Designing a nanobody against an SCP domain-containing protein from Mucorineae

Target sequence: MLKSIVSTFAVLFWVATQAQPLDKRAIPSNSDIQTILNVHNTFRARHSSPPLVWNATLANFANQWTLRCQFAHSGGPYGENLALRTANWNATVSAWYNEVSLYDYNNPGFSSSTGHFTQVVWKDTTQVGCAVTSCPNLNGNFYACEYSPRGNVIWGGTDPNRFFRTNVLPPRT

Starting nanobody, numbered sequentially along the chain: QVQLQESGGGLVQAGGSLRLSCAASGSNFRFADMGWYRQAPGKQREFVAISGVVYTEYAGSVKGRFTISRDNAKNTVYLQMNSLEPEDTAVYYCNVNKGAVGYWGQGTQVTVSA

The predicted pose of the binder on its target:
């Protein structure tokens, strides 16, 4: 009875607690890290880009950002891919890469419809770190990956897309 | 507004077949991954099959028994489920990912009796 009364008030807590991210440690497990790296590096190999390695500082940044449950870019110093309500890490990285079907190698450059793909395969990027938070206000999981050196760099000179040409190569035949 | 509508679930005896459909509306999903996940009572949602832009993949437990297909003109993905077993009993969810945003249907119940 007393526990039921506390549970009744905790029902509001339960809803809020169940609505909270499952563990503010949105730090990926070792298995998740391997999935994130394997899927990225499979796609990168198709585009002649060297494999990424994990960077815990990038992952901690992603963790701090996803914990805010605000689906928006962080404005931080890294390259950044975000996803919302994808099922798991394999599906998340695959959804970013699938923008490859929209990318025109004869007209390279940044576009909001291809920017996730170009970051995934960005040749000069060497490190990645990622996190995910369950965000009740977003009705699902909020994924972020941070990349260093950042991709999607537009050169400030007369050939603004030169770095896209050198960093986003067509898939190997 | 994006909407996903699953259909085709129901009760079937072991060894039987069902075909699930998921019709997507409210956006163009031509370049999206479309797939199926399932959740049995007390278990985590698990991957079943995906029809991706450049690939098709199945969970090991359903490979050879289930076939995914899609009709891009109708924004619809299908799951043909053959040789059903009691452990296939679950709510089946359609998932579509576009622009790094996932969309999910409400689910359709599949129950396989021994």
């Amino acid at each position: 009875m007393l526990k039921s009364i506390v549970s009744t008030f905790a029902v509001l807590f339960w809803v809020a607690t169940q609505a909270q991210p499952l563990d503010k440690r949105a730090i990926p497990s070792n298995s998740d890290i391997q999935t994130i790296l394997n899927v990225h590096n499979t796609f990168r190999a198709r585009h002649s880009s060297p494999p990424l390695v994990w960077n815990a500082t990038l992952a901690n940044f992603a963790n701090q950002w996803t914990l805010r449950c605000q689906f928006a870019h962080s404005g931080g110093p890294y390259g950044e891919n975000l996803a919302l309500r994808t099922a798991n890490w394999n599906a998340t990285v695959s959804a970013w890469y699938n923008e490859v079907s929209l990318y025109d190698y004869n007209n390279p450059g940044f576009s909001s419809s291809t920017g996730h793909f170009t970051q995934v395969v960005w040749k000069d990027t060497t490190q990645v770190g990622c996190a995910v938070t369950s965000c009740p206000n977003l009705n699902g999981n909020f994924y972020a990956c941070e990349y260093s050196p950042r991709g999607n760099v537009i050169w400030g000179g007369t050939d603004p897309n030169r770095f896209f040409r050198t960093n986003v190569l067509p898939p190997r035949t | 507004q994006v909407q996903l509508q699953e259909s085709g679930g129901g009760l079937v005896q072991a060894g039987g077949s069902l075909r699930l459909s998921c019709a997507a509306s409210g956006s163009n999903f031509r370049f999206a991954d479309m797939g199926w996940y399932r959740q049995a009572p007390g278990k985590q949602r698990e991957f079943v099959a995906i029809s991706g832009v450049v690939y098709t993949e199945y969970a090991g437990s359903v490979k050879g028994r289930f076939t995914i297909s899609r009709d891009n003109a109708k924004n619809t993905v299908y799951l043909q489920m053959n040789s059903l077993e009691p452990e296939d009993t679950a709510v089946y969810y359609c998932n579509v990912n576009k622009g790094a945003v996932g969309y999910w249907g409400q689910g359709t119940q599949v129950t396989v009796s021994a």

All structures and binding effects described here are computed predictions, not measurements.

Candidate 1. Problem: What does Gly102→Met in the binder's CDR3 do to the starting design? Solution: It is predicted to weaken binding greatly. The glycine backbone hydrogen-bonds to the target's Leu84 backbone and to its Arg85, whereas the methionine variant has no reliable pose. Such a close backbone approach probably leaves little room for a side chain. The starting sequence remains the working design.

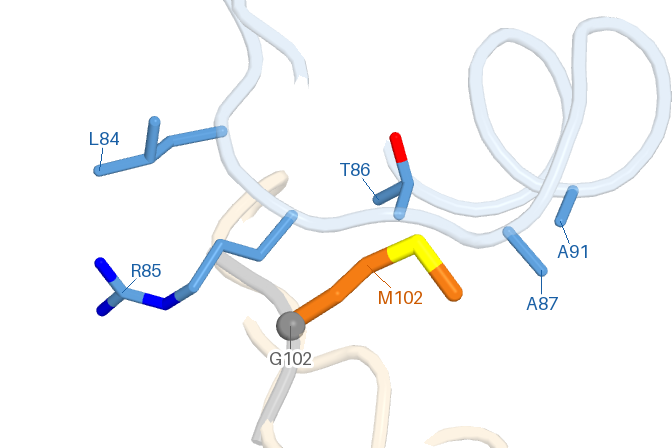
Gly102→Met laid onto the earlier pose near target Leu84, Arg85 and Thr86, with the old residue in gray, the new in orange and the target in blue. The close-ups each come from a single predicted structure, whose polar contacts are dashed; only those that persist from model to model count as bonds in the text.

Candidate 2. Problem: How does the pair Phe31→Leu/Tyr55→Ala, in CDR1 and CDR2, fare? Solution: Predicted affinity increases. Phe31 rests against target Ser101 and Leu102, and leucine keeps only the Leu102 contact. Tyr55 grazes target Ser94 and Asn98, while alanine makes no lasting contact. Binder Asn97 also leaves its packing against target Thr86. These losses do not explain the gain, and neither substitution can be credited alone. Both enter the working design.

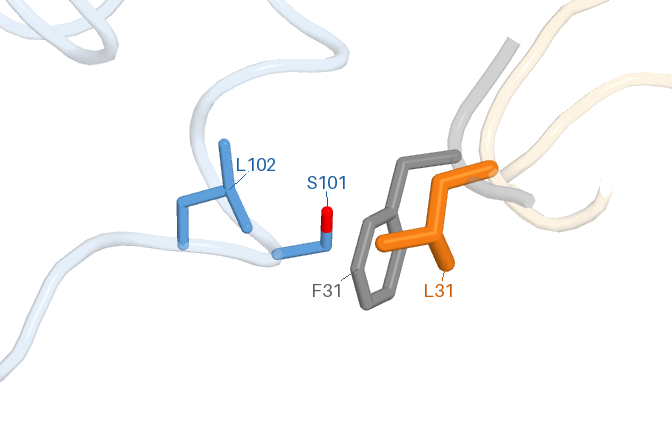
Phe31→Leu beside target Ser101 and Leu102.

Candidate 3. Problem: What follows from Ala100→Leu in CDR3? Solution: The modelled interaction gets much weaker. Ala100 sits against target Ala83 and forms a backbone hydrogen bond with target Leu84. With leucine, no dependable pose emerges, perhaps because the branched side chain cannot fit while the backbones stay paired. Alanine is kept.

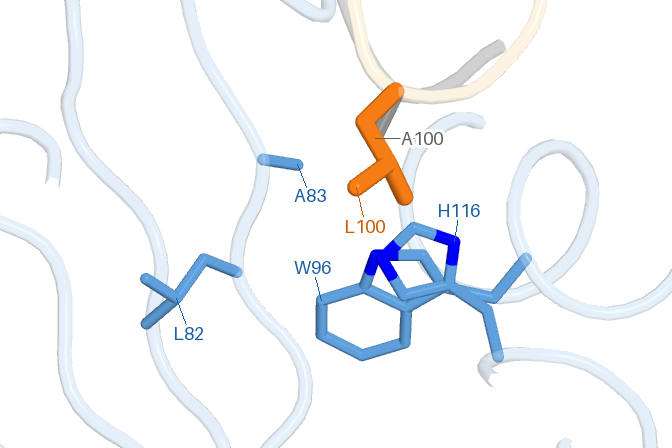
Ala100→Leu laid onto the earlier pose near target Leu82, Ala83, Trp96 and His116.

Candidate 4. Problem: What is the effect of Asp33→Leu in CDR1? Solution: This substitution is predicted to strengthen binding greatly. Aspartate hydrogen-bonds to target Asn98, whereas leucine lies against Ala91, Ser94 and Ala95 on the target helix. Binder Leu31 and Val53 now reach that Asn98 through backbone hydrogen bonds, and binder Ile50 gains contact with target Ala91. The small helix residues probably form a surface better covered by a nonpolar group than by a charge that must shed water. Leu33 joins the working design.

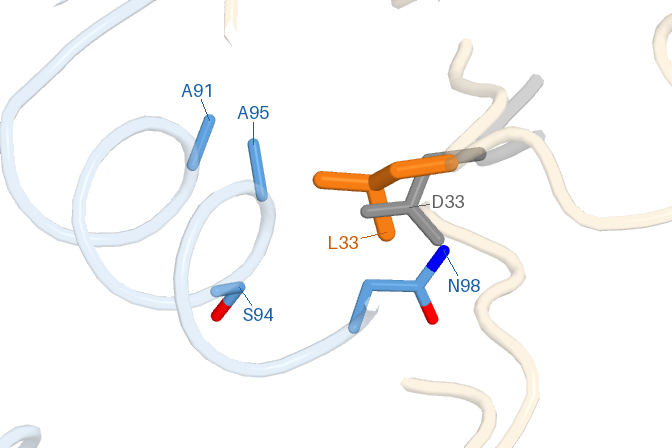
Asp33→Leu with target Ala91, Ser94, Ala95 and Asn98.

Candidate 5. Problem: How does Val53→Leu in CDR2 compare with the working design? Solution: Predicted affinity decreases. Valine contacts target Asn98 and Ser101, and its backbone hydrogen-bonds to the asparagine. Leucine retains only the Ser101 contact, suggesting that the longer side chain shifts the loop away from its polar partner. Valine stays.

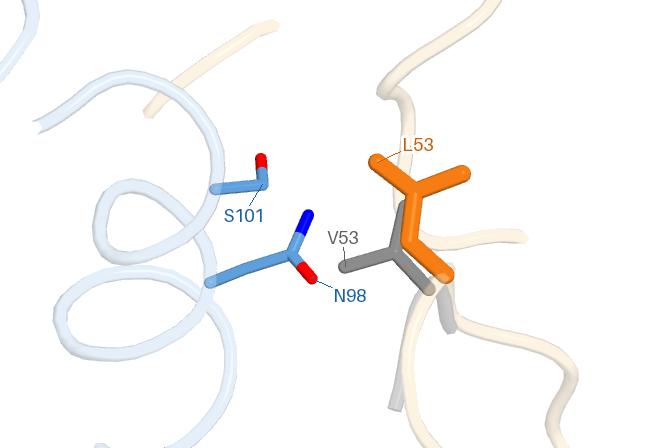
Val53→Leu near target Asn98 and Ser101, with the old binder laid onto the new pose.

Candidate 6. Problem: What happens with Leu33→Tyr/Val54→Ile, in CDR1 and CDR2? Solution: Binding is predicted to weaken sharply. In the working design, Leu33 covers target Ala91, Ser94 and Ala95, and Val54 meets target Arg46 and Tyr97. The variant cannot be placed with confidence. Both side chains grow, so crowding is plausible, but either could be responsible. Neither is kept.

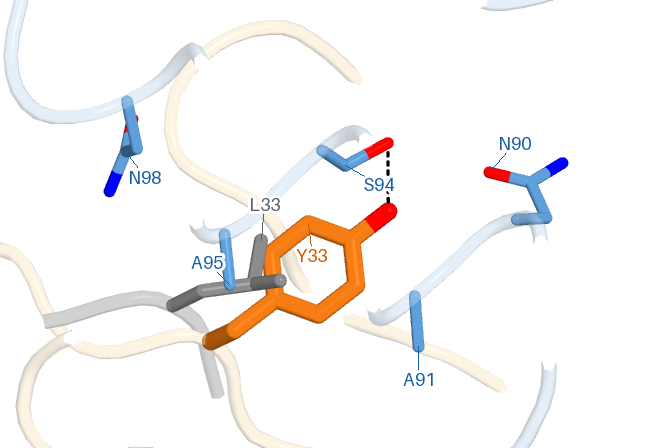
Leu33→Tyr near target Ala91, Ser94, Ala95 and Asn98.

Candidate 7. Problem: Where does the CDR1 pair Ala32→Val/Leu33→Phe lead? Solution: The modelled interaction becomes far weaker. Valine turns a faint contact with target Asn98 into real packing. Phenylalanine keeps target Ala91 and Ser94 but loses Ala95, and binder Val53 loses its backbone hydrogen bond to target Asn98. The added bulk may disturb the fit along the helix, though the two effects cannot be separated. The working design is unchanged.

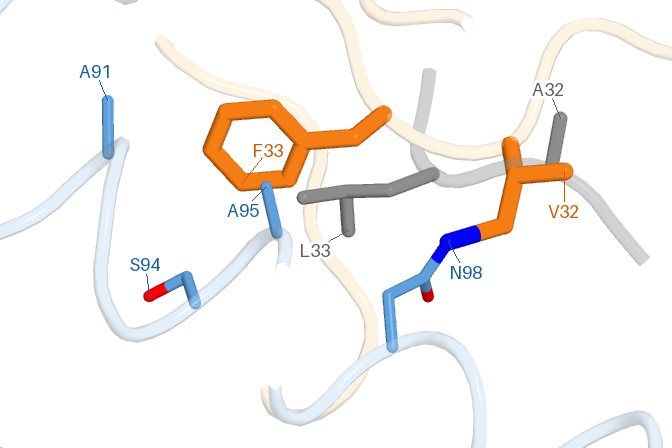
Ala32→Val/Leu33→Phe with target Ala91, Ser94, Ala95 and Asn98.

Candidate 8. Problem: What does Gly52→His/Asn97→Gly, in CDR2 and CDR3, bring? Solution: Predicted affinity decreases steeply. Gly52 only brushes target Asn98, while histidine reaches target Phe43. Asn97 lightly touches target Arg85 and Thr86, and its replacement makes no stable contact. Binder Val53 also loses target Ser101, and binder Trp104 loses its hydrogen bond to the target's Arg85 backbone. The new contact apparently cannot offset these losses, and both substitutions are dropped.

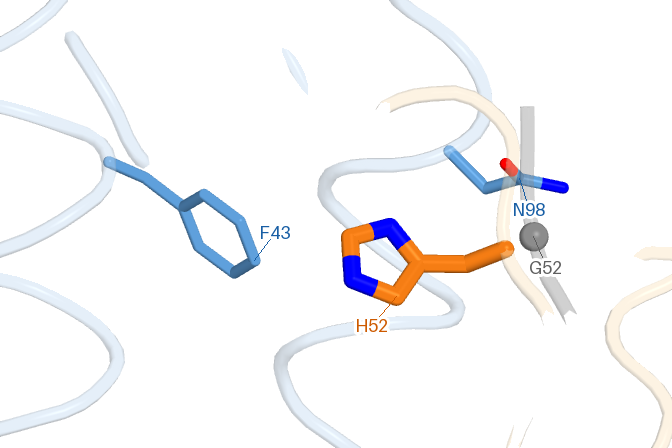
Gly52→His near target Phe43 and Asn98.

Candidate 9. Problem: How does the binder respond to Gly102→Lys in CDR3? Solution: The modelled interaction gets much weaker. Glycine's backbone bonds to target Leu84 and Arg85 give way to an uncertain pose. Positive charge near the arginine could contribute, but neutral methionine behaves similarly, which points to size as the shared cause. Glycine remains.

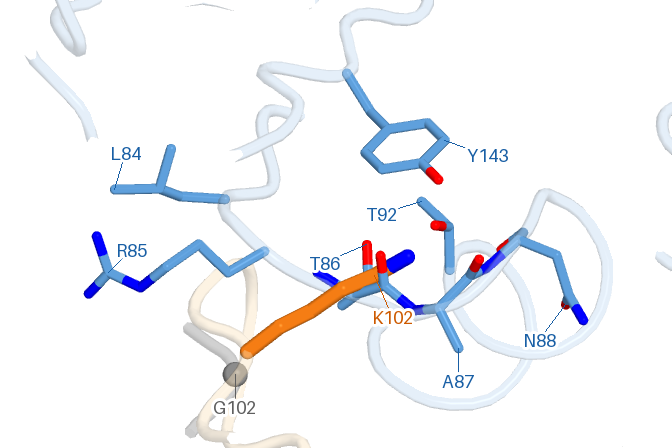
Gly102→Lys laid onto the earlier pose near target Leu84, Arg85, Thr86 and Ala87.

Candidate 10. Problem: What comes of Tyr103→Gly in CDR3? Solution: It is predicted to weaken binding. Both residues only skim target Arg85, and binder Gln1 even gains contact with that arginine, so the contacts do not account for the result. Glycine may make the base of the loop too flexible. Tyrosine is retained.

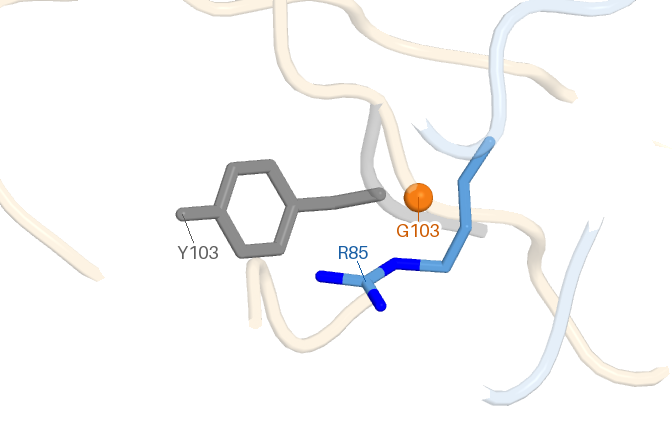
Tyr103→Gly beside target Arg85.

Candidate 11. Problem: How does Gly52→Pro in CDR2 perform? Solution: A large decrease in affinity is predicted. Proline lacks even glycine's slight contact with target Asn98, and neighbouring binder Val53 loses target Ser101, as in the histidine candidate. The loop may need glycine's small size or backbone freedom to seat Val53. Gly52 stays.

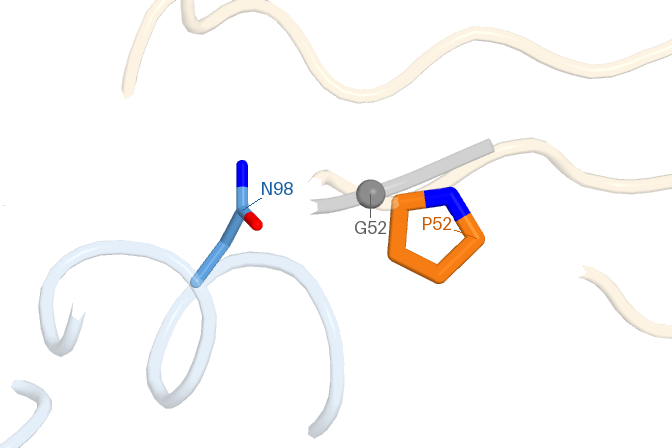
Gly52→Pro near target Asn98.

Candidate 12. Problem: What does Asn95→Tyr in CDR3 change? Solution: The modelled interaction weakens greatly. Asparagine grazes target Arg85 and Ala87, whereas tyrosine presses on target Thr86. Binder Leu33 gains contact with target Asn98, but binder Ile50 loses target Ala91. The ring may shift how the binder sits on the helix. The substitution is not carried forward.

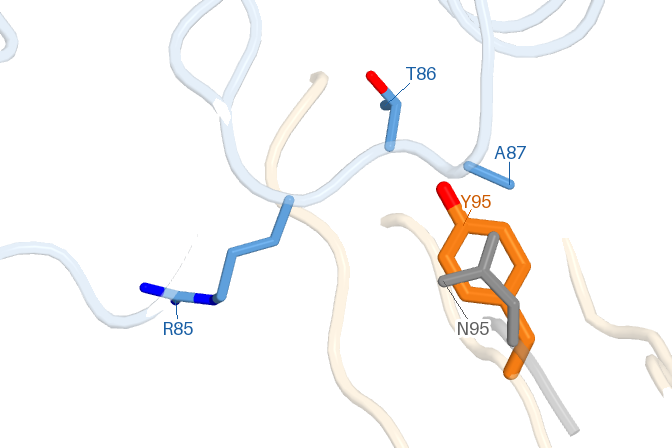
Asn95→Tyr with target Arg85, Thr86 and Ala87.

Candidate 13. Problem: What is the result of Glu57→Tyr in CDR2? Solution: Predicted affinity decreases. Glutamate's marginal contact with target Asn90 is exchanged for equally marginal ones with target Phe43 and Arg46. The ring seems to find no firm partner, although such faint contacts say little about the cause. The working design stands.

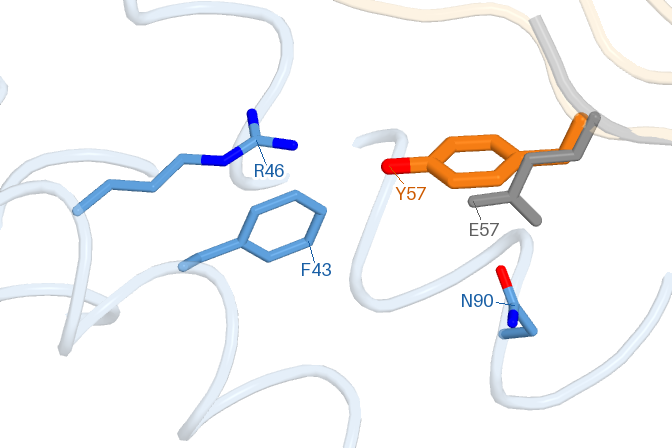
Glu57→Tyr near target Phe43, Arg46 and Asn90.

Candidate 14. Problem: How does Leu33→Asp/Ala100→Ser, in CDR1 and CDR3, turn out? Solution: The pair is predicted to weaken binding greatly. Serine keeps alanine's contacts with target Ala83 and Leu84 and adds a hydrogen bond to the target's Leu82 backbone. Aspartate regains its bond to target Asn98 but gives up leucine's helix packing. Binder Leu31 and Val53 lose their backbone bonds to that asparagine, and binder Ile50 loses target Ala91. This reverses the gains of candidate 4, so aspartate is the likely cause, and serine's own effect is unknown. Neither is adopted.

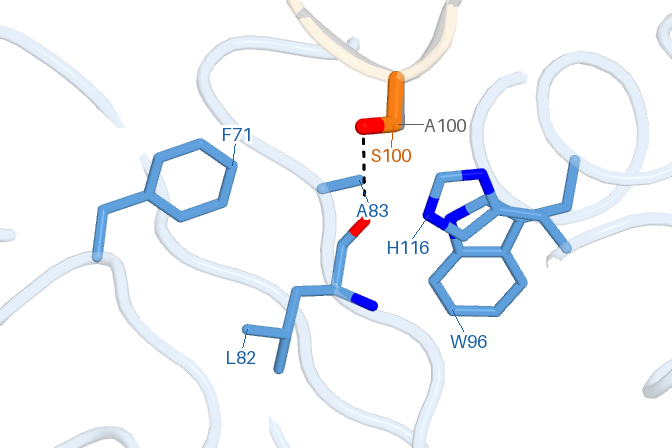
Ala100→Ser with target Leu82, Ala83, Trp96 and His116.

Candidate 15. Problem: What effect does Glu57→Gln in CDR2 have? Solution: The modelled interaction gets stronger. Where glutamate only brushes target Asn90, glutamine hydrogen-bonds to it, and binder Val54 gains contact with target Phe43. The neutral amide has similar reach but can donate as well as accept hydrogen bonds, which probably suits the asparagine. Gln57 enters the working design.

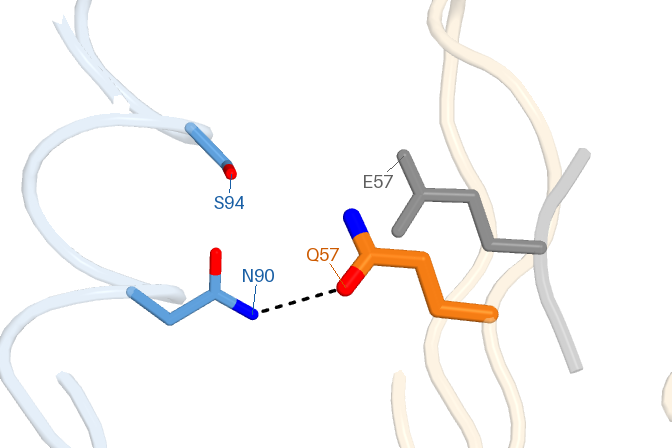
Glu57→Gln with target Asn90 and Ser94.

Candidate 16. Problem: What happens with Leu33→Tyr/Asn95→Trp, in CDR1 and CDR3? Solution: Predicted affinity falls sharply. Leu33 fits against target Ala91, Ser94 and Ala95, and Asn95 lies just within reach of target Arg85 and Ala87. With both rings present, no convincing pose is found. This agrees with earlier aromatic candidates at these positions, without showing which substitution matters more. Both are discarded.

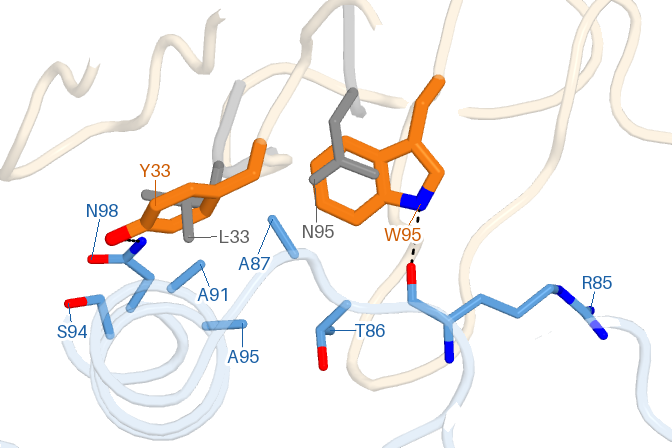
Leu33→Tyr/Asn95→Trp near target Arg85, Ala87, Ala91, Ser94 and Ala95.

Candidate 17. Problem: How does Gly102→Glu in CDR3 fare? Solution: Binding is predicted to weaken greatly. Glycine pairs with the target's Leu84 backbone, while the glutamate variant has no trustworthy pose, despite a charge complementary to nearby target Arg85. Neutral, positive and negative side chains give the same outcome, so lack of space is the likeliest reason. Glycine is kept.

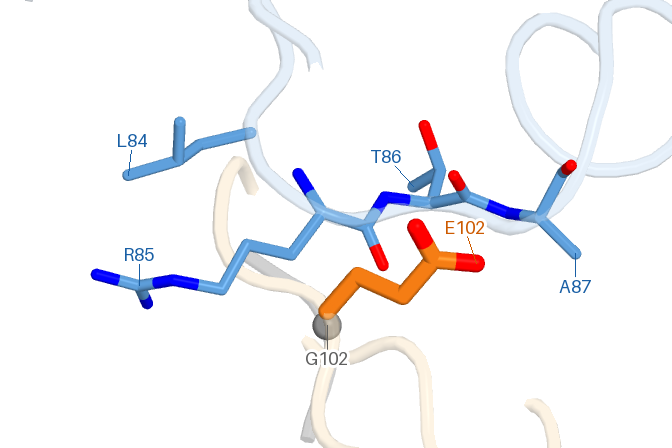
Gly102→Glu laid onto the earlier pose near target Leu84, Arg85, Thr86 and Ala87.

The best design overall is candidate 15, carrying Phe31→Leu/Asp33→Leu/Tyr55→Ala/Glu57→Gln. Its interface is modelled with confidence, and it is predicted to bind far more strongly than the starting nanobody.

Final sequence: QVQLQESGGGLVQAGGSLRLSCAASGSNFRLALMGWYRQAPGKQREFVAISGVVATQYAGSVKGRFTISRDNAKNTVYLQMNSLEPEDTAVYYCNVNKGAVGYWGQGTQVTVSA

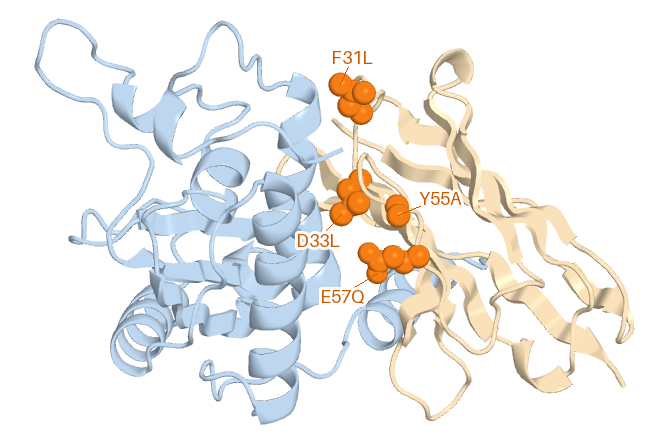
The final complex, with the target in pale blue, the binder in pale orange and the side chains that differ from the start as orange spheres.

On the target's helical face, the predictions favor compact nonpolar side chains. Binder Leu33, the one single substitution with a large predicted gain, covers target Ala91, Ser94 and Ala95, with binder Ile50 also on Ala91. Binder Leu31 meets target Leu102, binder Val53 meets target Ser101, and both bond to target Asn98 through their backbones. Binder Val54 rests on target Phe43, Arg46 and Tyr97, while a neutral amide at binder position 57 suits target Asn90.

Along the target's strand, the predictions favor small residues that let the backbones pair, with binder Ala100 and Gly102 both bonding to target Leu84. Around them, binder Val101 contacts target Phe71, framework Tyr37 and Trp104 pack against target Ala87, and Trp104 bonds to the target's Arg85 backbone.

In the binder, the predictions argue against long side chains at 102, leucine at 53 or 100, aspartate at 33, proline at 52, tyrosine at 57 or 95, and glycine at 103. Aromatics at 33 and histidine at 52 also look unfavorable, though they appear only alongside other substitutions.